The target is a bacterial phosphohydrolase, possibly a single domain of it.

Target sequence: MSEVPLTSTVTCPNCGKKTEETMPEDSCQYFWECPHCGEVLKAKQEDCCVFCSYGDTACPPVQQDQHCC

Starting antibody Fv: VH: EVQLVESGPALVKPTQTLTLTCSFSGFSLTDKYIIISWIRQPPGKALEWLALIVSFRTSDYITYSSSLKTRLTISKDTSKSQVVLTMTNMDPVDTATYYCARISTSRISGPFYVDLWGRGTLVTVSS VL: QPVLTQPPSASGTPGQRVTISCSGSSSKFGHDYVSWYQQVPGTAPKLLIYGNSKRASGVPDRFSGSKSATSASLAISGLQSEDEADYYCAAFDFSDDVVLVFGGGTKLTVL

The two are predicted to dock like this:
Amino acid sequence: MSEVPLTSTVTCPNCGKKTEETMPEDSCQYFWECPHCGEVLKAKQEDCCVFCSYGDTACPPVQQDQHCC
Amino acid sequence: EVQLVESGPALVKPTQTLTLTCSFSGFSLTDKYIIISWIRQPPGKALEWLALIVSFRTSDYITYSSSLKTRLTISKDTSKSQVVLTMTNMDPVDTATYYCARISTSRISGPFYVDLWGRGTLVTVSS
Amino acid sequence: QPVLTQPPSASGTPGQRVTISCSGSSSKFGHDYVSWYQQVPGTAPKLLIYGNSKRASGVPDRFSGSKSATSASLAISGLQSEDEADYYCAAFDFSDDVVLVFGGGTKLTVL
């Protein structure tokens, strides 16, 4: 198993608060609900992963040049 | 046992509003990341997706078929384990079997697919 | 809205291998996962294949799926009379709102 970062800090575009999340190791998460304000995010049009869109670290499959969607 | 059961009227007159209820057992809308969808099939014709609802704790994510979205409303009732579809201004071309379906996903991630279908309920729209 | 195109019909004799195609109209189809459903007349559809090539629980290994950038394919080897049914491909599209798209369906006749 290759060592890839499994955490990403998401910045909510609605409330601005930052949340550190543990990402799925072998899949790309598409939706995220802000634990502070309840805003539901989905990946941006060009991405297949909410962490690629709003986090500081990409989903583990993307870090390994794997298909997401 | 995990089940989805559709209920609603078998006969609707043109211009009336259709209300369909999907009742489910063996899982809960309070379980994280439950996705319920409505799909219909006119007799002898293809499956047509109508709407889906992704159930989150404080707010829901809802989408509709672009061609029908002005006529459709989907909602949930968590306490009754139900999802409701409303379709306004019914027409004979809307005669179809209506299915409730669950979309399987792990932590709201792909691949997405329909993993559970209700048995369907036939709705006839007749003048 | 994306379109998934299937041949309207297919046929084969018992023991043969039949393939059913599903082509996507979107330039991003190569990144989509495809699922396949079997519908015996008078019944609800049931899942056969998800994630392009993974079989659902209880589905015989003579059913298989594959995917390229522009097309998906369902193959049925060792064709049996009970395989006579309608077959649908489907994919989720994420280009804007999340939507589910079905192909037009393929009626498989076992001769």

The site comprised a strand surface bearing Phe31, Glu33, Val40 and Lys42, flanked by loops carrying Tyr30 and the terminal His67 to Cys69. Binder residues are marked VH or VL and numbered sequentially along each chain; unmarked residues are the target's. All structures and binding changes came from a model's predictions for each variant, and none was measured.

## Candidate 1

VH phenylalanine 56 to tryptophan came with VH serine 109 to arginine. The phenylalanine had rested on Phe31, Glu33 and Val40, the serine against Cys28. This pair was predicted to worsen binding greatly. No reliable pose emerged; either larger side chain may have crowded the interface.

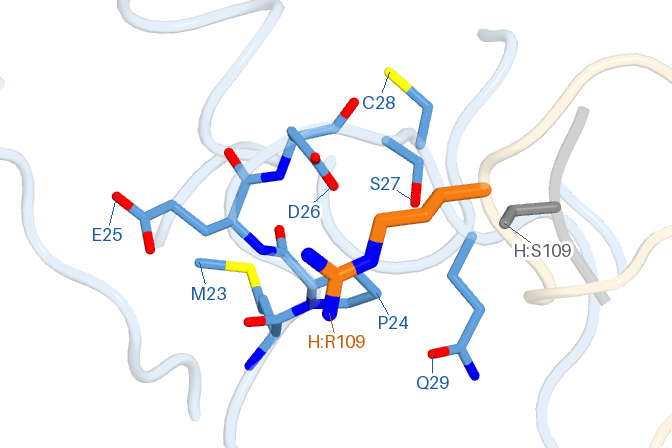
VH serine 109 to arginine, overlaid on the reference pose near Met23 to Gln29, with the old side chain gray, the new orange and target residues blue. Only one of the repeated predictions is pictured each time, with dashes for its possible hydrogen bonds; the description keeps to bonds found in a majority of the models.

## Candidate 2

VL histidine 31 to glutamine and VL phenylalanine 94 to proline replaced rings touching His67 and Tyr30, respectively. As I read the prediction, this was a loss for binding. The glutamine found no lasting partner, the proline only grazed Tyr30, and VH Ile108 lost its backbone hydrogen bond to Tyr30. Either missing ring could have been responsible.

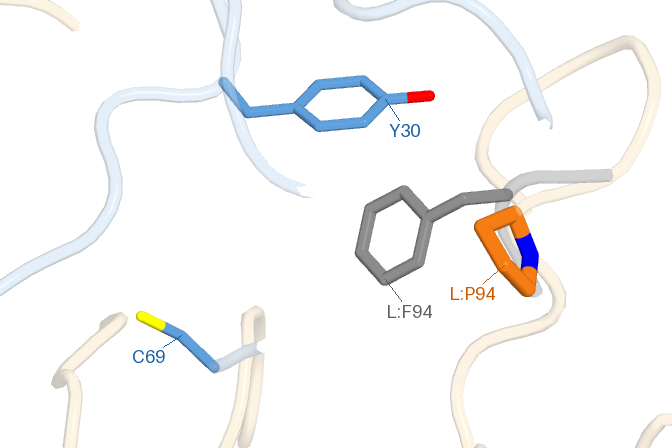
VL phenylalanine 94 to proline, with Tyr30 and Cys69.

## Candidate 3

VH phenylalanine 56 to arginine accompanied VL valine 98 to tyrosine. Both old residues had touched Phe31, and the valine Tyr30 too. Following these mutations, the Fv was expected to bind far more weakly. It could not be placed confidently; charge or bulk on this aromatic patch may have been to blame.

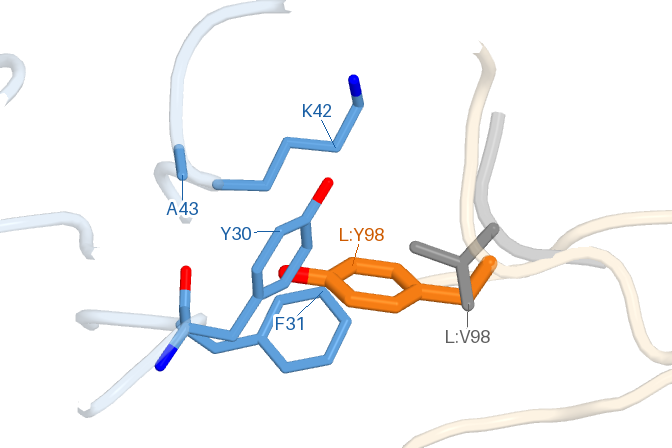
VL valine 98 to tyrosine, overlaid on the reference pose near Tyr30, Phe31 and Lys42.

## Candidate 4

Next came VH arginine 57 to serine and VL tyrosine 33 to arginine. The original arginine's backbone had bonded Glu33, while the tyrosine had contacted His67 and Cys69. With both swapped in, predicted binding ended up much like the reference's. The serine added a hydrogen bond to Glu33 and the new arginine bonded the Cys68 and Cys69 backbone, perhaps offsetting lost packing there.

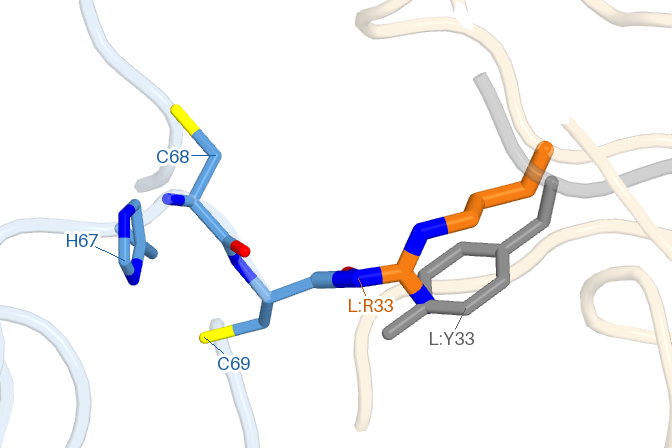
VL tyrosine 33 to arginine, with His67, Cys68 and Cys69.

## Candidate 5

VH tyrosine 61 to phenylalanine altered a ring lying against Phe31 and Lys42, and VL histidine 31 to phenylalanine one against His67. When introduced together, they impaired modelled binding. Both removed polar groups, but the pose was too uncertain to show why binding suffered.

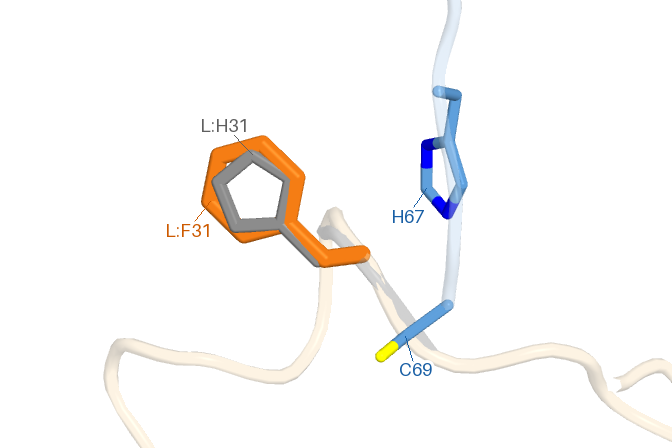
VL histidine 31 to phenylalanine, overlaid on the reference pose near His67 and Cys69.

## Candidate 6

VH isoleucine 108 to glycine was paired with VL leucine 100 to glutamine. The isoleucine had bonded Tyr30's backbone and touched Phe31; the leucine had no stable contact. The expected effect on affinity was negligible. Glycine made backbone hydrogen bonds with both Tyr30 and Phe31, possibly compensating for the missing side chain.

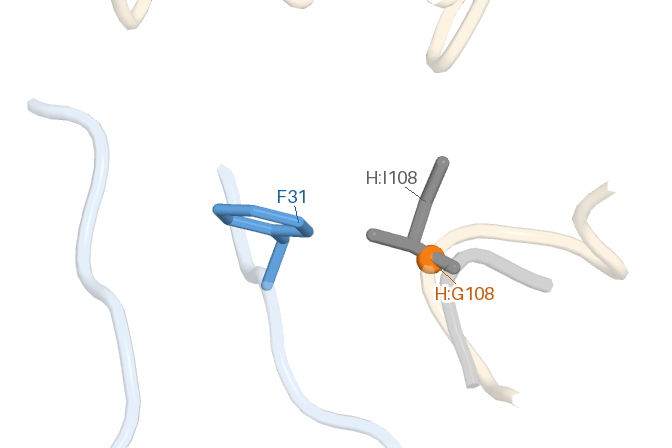
VH isoleucine 108 to glycine, with Phe31.

## Candidate 7

The starting design, still the reference, received VH arginine 57 to proline and VH threonine 58 to leucine. Both old residues had hydrogen-bonded Glu33. This pair was predicted to improve binding and became the reference. The proline only brushed Glu33, but the leucine kept the backbone bond and settled against Glu33, Pro35 and Gly38, while VH Ser59 gained a bond to Glu33. Broader packing or a stiffer loop may have helped.

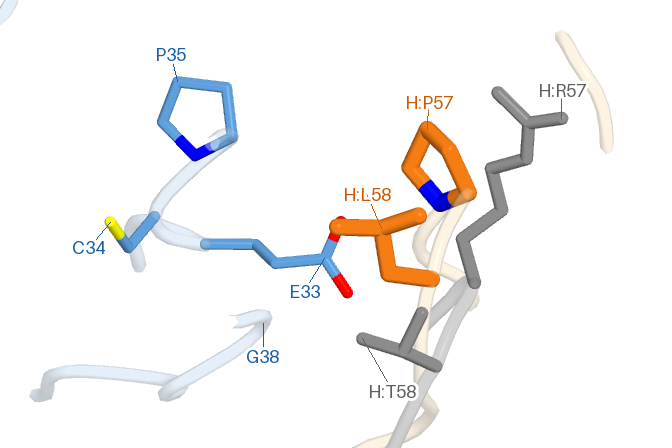
VH arginine 57 to proline and VH threonine 58 to leucine, with Glu33, Pro35 and Gly38.

## Candidate 8

VH aspartate 60 to serine joined VH isoleucine 108 to leucine. The aspartate had no persistent partner, and the isoleucine by now only grazed Asp26. To my eye, the prediction was a gain for binding, and both mutations were carried forward. The leucine recovered the Tyr30 backbone bond and Phe31 packing, VH Arg107 reached Pro24, and the serine brushed Val40. A better-seated CDR-H3 or less negative charge near Glu33 could explain it.

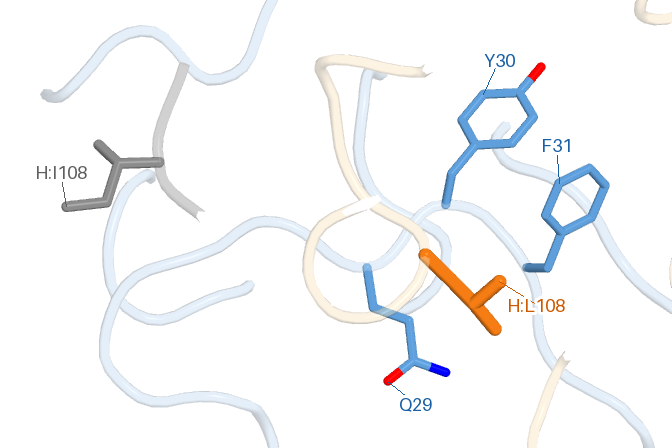
VH isoleucine 108 to leucine, with Gln29, Tyr30 and Phe31, the old binder overlaid on the new pose.

## Candidate 9

VH phenylalanine 56 to histidine and VH leucine 58 to histidine replaced residues that together covered Phe31, Glu33, Pro35, Gly38 and Val40. Following this change, computed binding was far weaker. There was no dependable pose, but I suspect polar rings substituted poorly for hydrophobic packing.

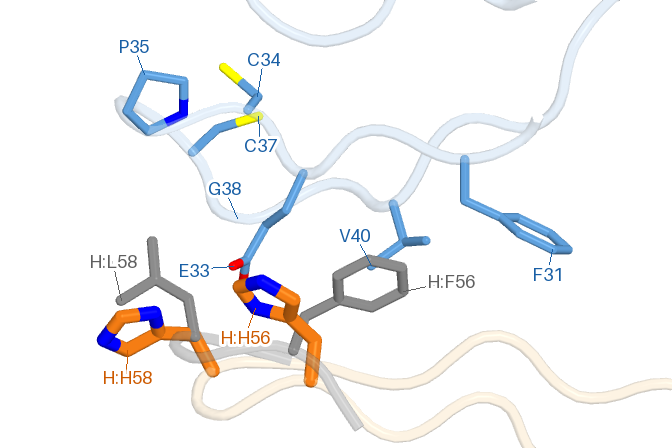
VH phenylalanine 56 and VH leucine 58 to histidine, with Phe31, Glu33, Pro35 and Val40.

## Candidate 10

VH serine 59 to glycine came with VH serine 60 to valine. The first serine had bonded Glu33 and Gly38; the second had skimmed Val40. With these swapped in, the Fv was predicted to bind about like the reference, which stayed. Glycine kept only the backbone bond to Glu33 and valine remained peripheral, suggesting that the hydroxyls were dispensable.

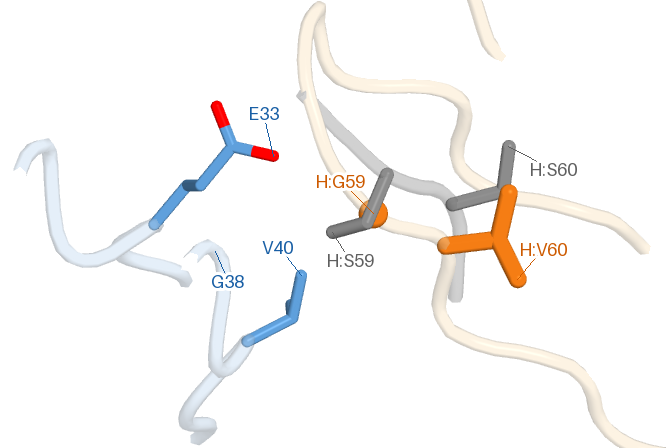
VH serine 59 to glycine and VH serine 60 to valine, with Glu33, Gly38 and Val40.

## Candidate 11

VH leucine 58 to isoleucine changed the residue on Glu33, Pro35 and Gly38, and VH serine 60 to arginine the one skimming Val40. When introduced, they had little effect on modelled binding and were not kept. Isoleucine reproduced leucine's contacts and arginine hardly engaged. VH Ser59 lost its side-chain bonds, again apparently cheaply.

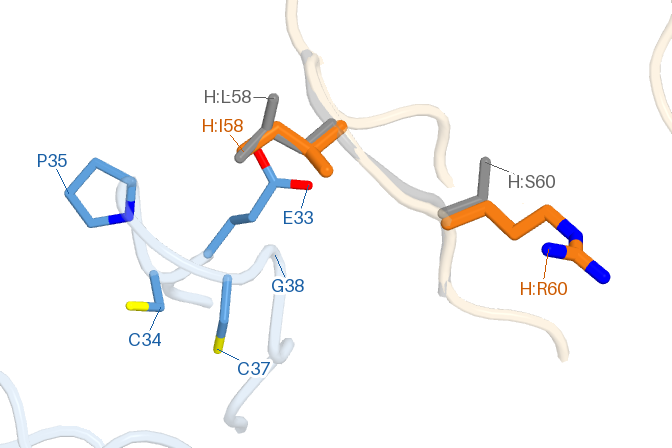
VH leucine 58 to isoleucine and VH serine 60 to arginine, with Glu33, Pro35 and Gly38.

## Candidate 12

VH phenylalanine 56 to leucine accompanied VH glycine 110 to isoleucine. The ring had covered Phe31, Glu33 and Val40; the glycine had no regular contact. The expected effect on affinity was beneficial, making this the reference. Leucine let go of Phe31, isoleucine lay against Tyr30 and Cys69, VH Ser109 bonded the Cys28 and Gln29 backbone, and VH Tyr61 bonded Lys42. The added CDR-H3 contacts plausibly contributed.

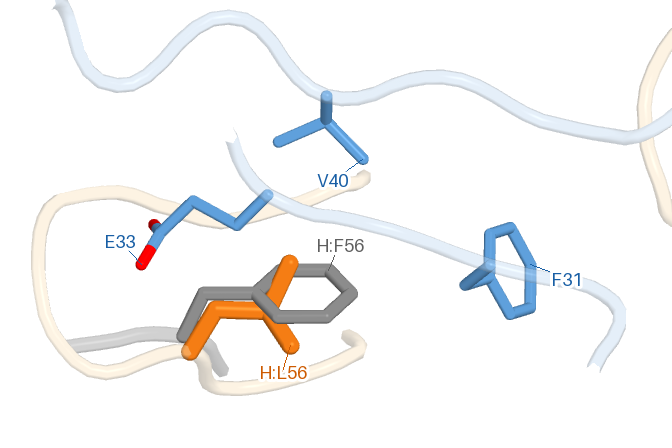
VH phenylalanine 56 to leucine, with Phe31, Glu33 and Val40.

## Candidate 13

The reversal VH leucine 56 to phenylalanine came with VL aspartate 96 to serine. The leucine had touched Glu33 and Val40, and the aspartate's backbone had bonded Lys42. This pair was predicted to leave binding essentially alone, so the reference stood. The ring regained Phe31, and serine kept the Lys42 bond, presumably because only backbone was needed.

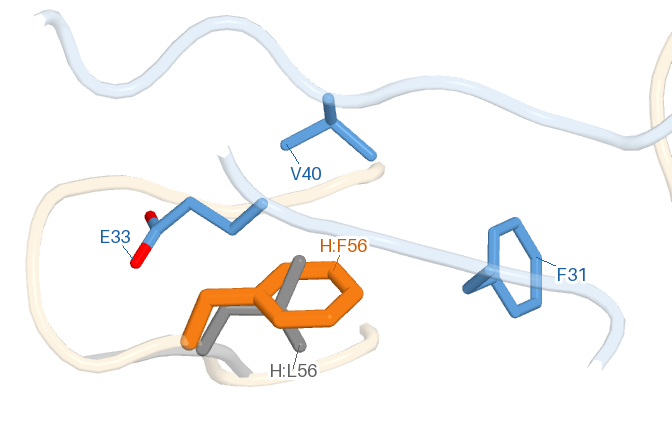
VH leucine 56 to phenylalanine, with Phe31, Glu33 and Val40.

## Candidate 14

VH leucine 56 to phenylalanine, over Glu33 and Val40, was now paired with VH isoleucine 36 to phenylalanine, which lacked stable target contact. I read the prediction as a non-event for binding, and neither was kept. VH Phe36 stayed unengaged, and VH Phe56 again reached Phe31. Both reversals suggested that candidate 12 owed its gain mainly to VH Ile110.

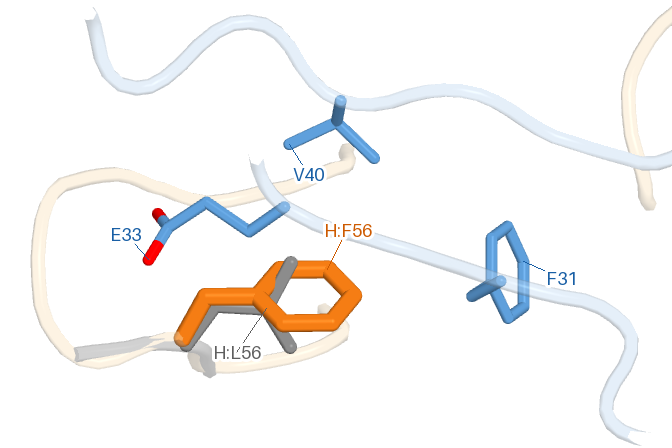
VH leucine 56 to phenylalanine in this candidate, with Phe31, Glu33 and Val40.

## Candidate 15

VH serine 59 to leucine and VL aspartate 96 to tyrosine replaced a partner of Glu33 and Gly38 and a partner of Lys42, respectively. Following these mutations, predicted binding was weaker. Both positions kept their backbone bonds, but leucine traded the hydroxyl's bonds for packing against Gly38, and VH Ser109 lost its bonds to Ser27, Cys28 and Gln29. Since VH Gly59 and VL Ser96 had been tolerated, added bulk may have shifted the binder.

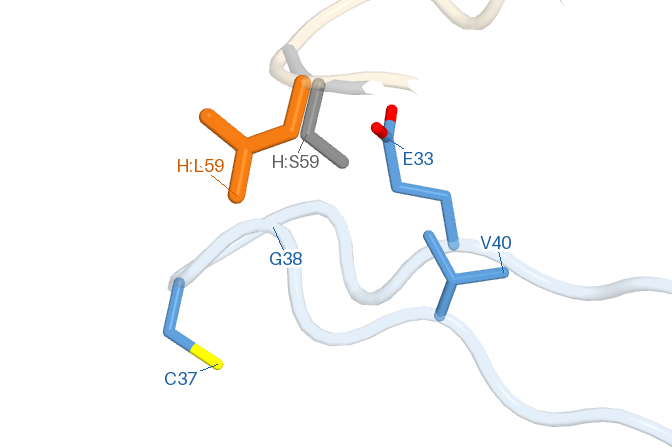
VH serine 59 to leucine, with Glu33, Gly38 and Val40.

## What the target wanted

Candidate 12 was the best design, predicted to bind far better than the start. It carried VH Leu56, VH Pro57, VH Leu58, VH Ser60, VH Leu108 and VH Ile110, with VL unchanged.

Final sequence: VH: EVQLVESGPALVKPTQTLTLTCSFSGFSLTDKYIIISWIRQPPGKALEWLALIVSLPLSSYITYSSSLKTRLTISKDTSKSQVVLTMTNMDPVDTATYYCARISTSRLSIPFYVDLWGRGTLVTVSS VL: QPVLTQPPSASGTPGQRVTISCSGSSSKFGHDYVSWYQQVPGTAPKLLIYGNSKRASGVPDRFSGSKSATSASLAISGLQSEDEADYYCAAFDFSDDVVLVFGGGTKLTVL

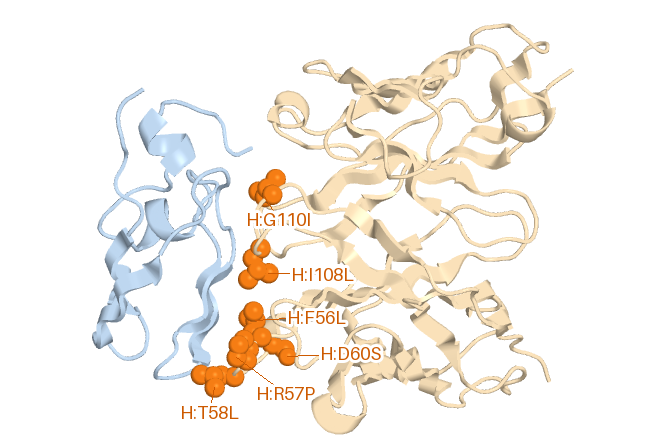
The final complex, target pale blue and binder pale orange, with mutated side chains as orange spheres.

The predictions favored hydrophobic cover for Tyr30 and Phe31, supplied by aliphatic side chains at VH 54, 108 and 110 and VL 98, and aromatic ones at VH 61, VH 112 and VL 94. Along the strands, they favored leucine or phenylalanine at VH 56, leucine or isoleucine at VH 58 beside VH Pro57, and a small residue at VH 59. Backbone hydrogen bonds to Tyr30, Glu33 and Lys42 framed this packing, and VH Ser109 held the loop around Cys28. VH 60 tolerated varied side chains.

Because mutations came in pairs, individual blame remained uncertain. The predictions disfavored designs with tryptophan, arginine or histidine at VH 56, histidine at VH 58, or extra bulk at VH 59, VH 109, VL 96 or VL 98, as well as those that replaced VH Tyr61, VL His31 or VL Phe94.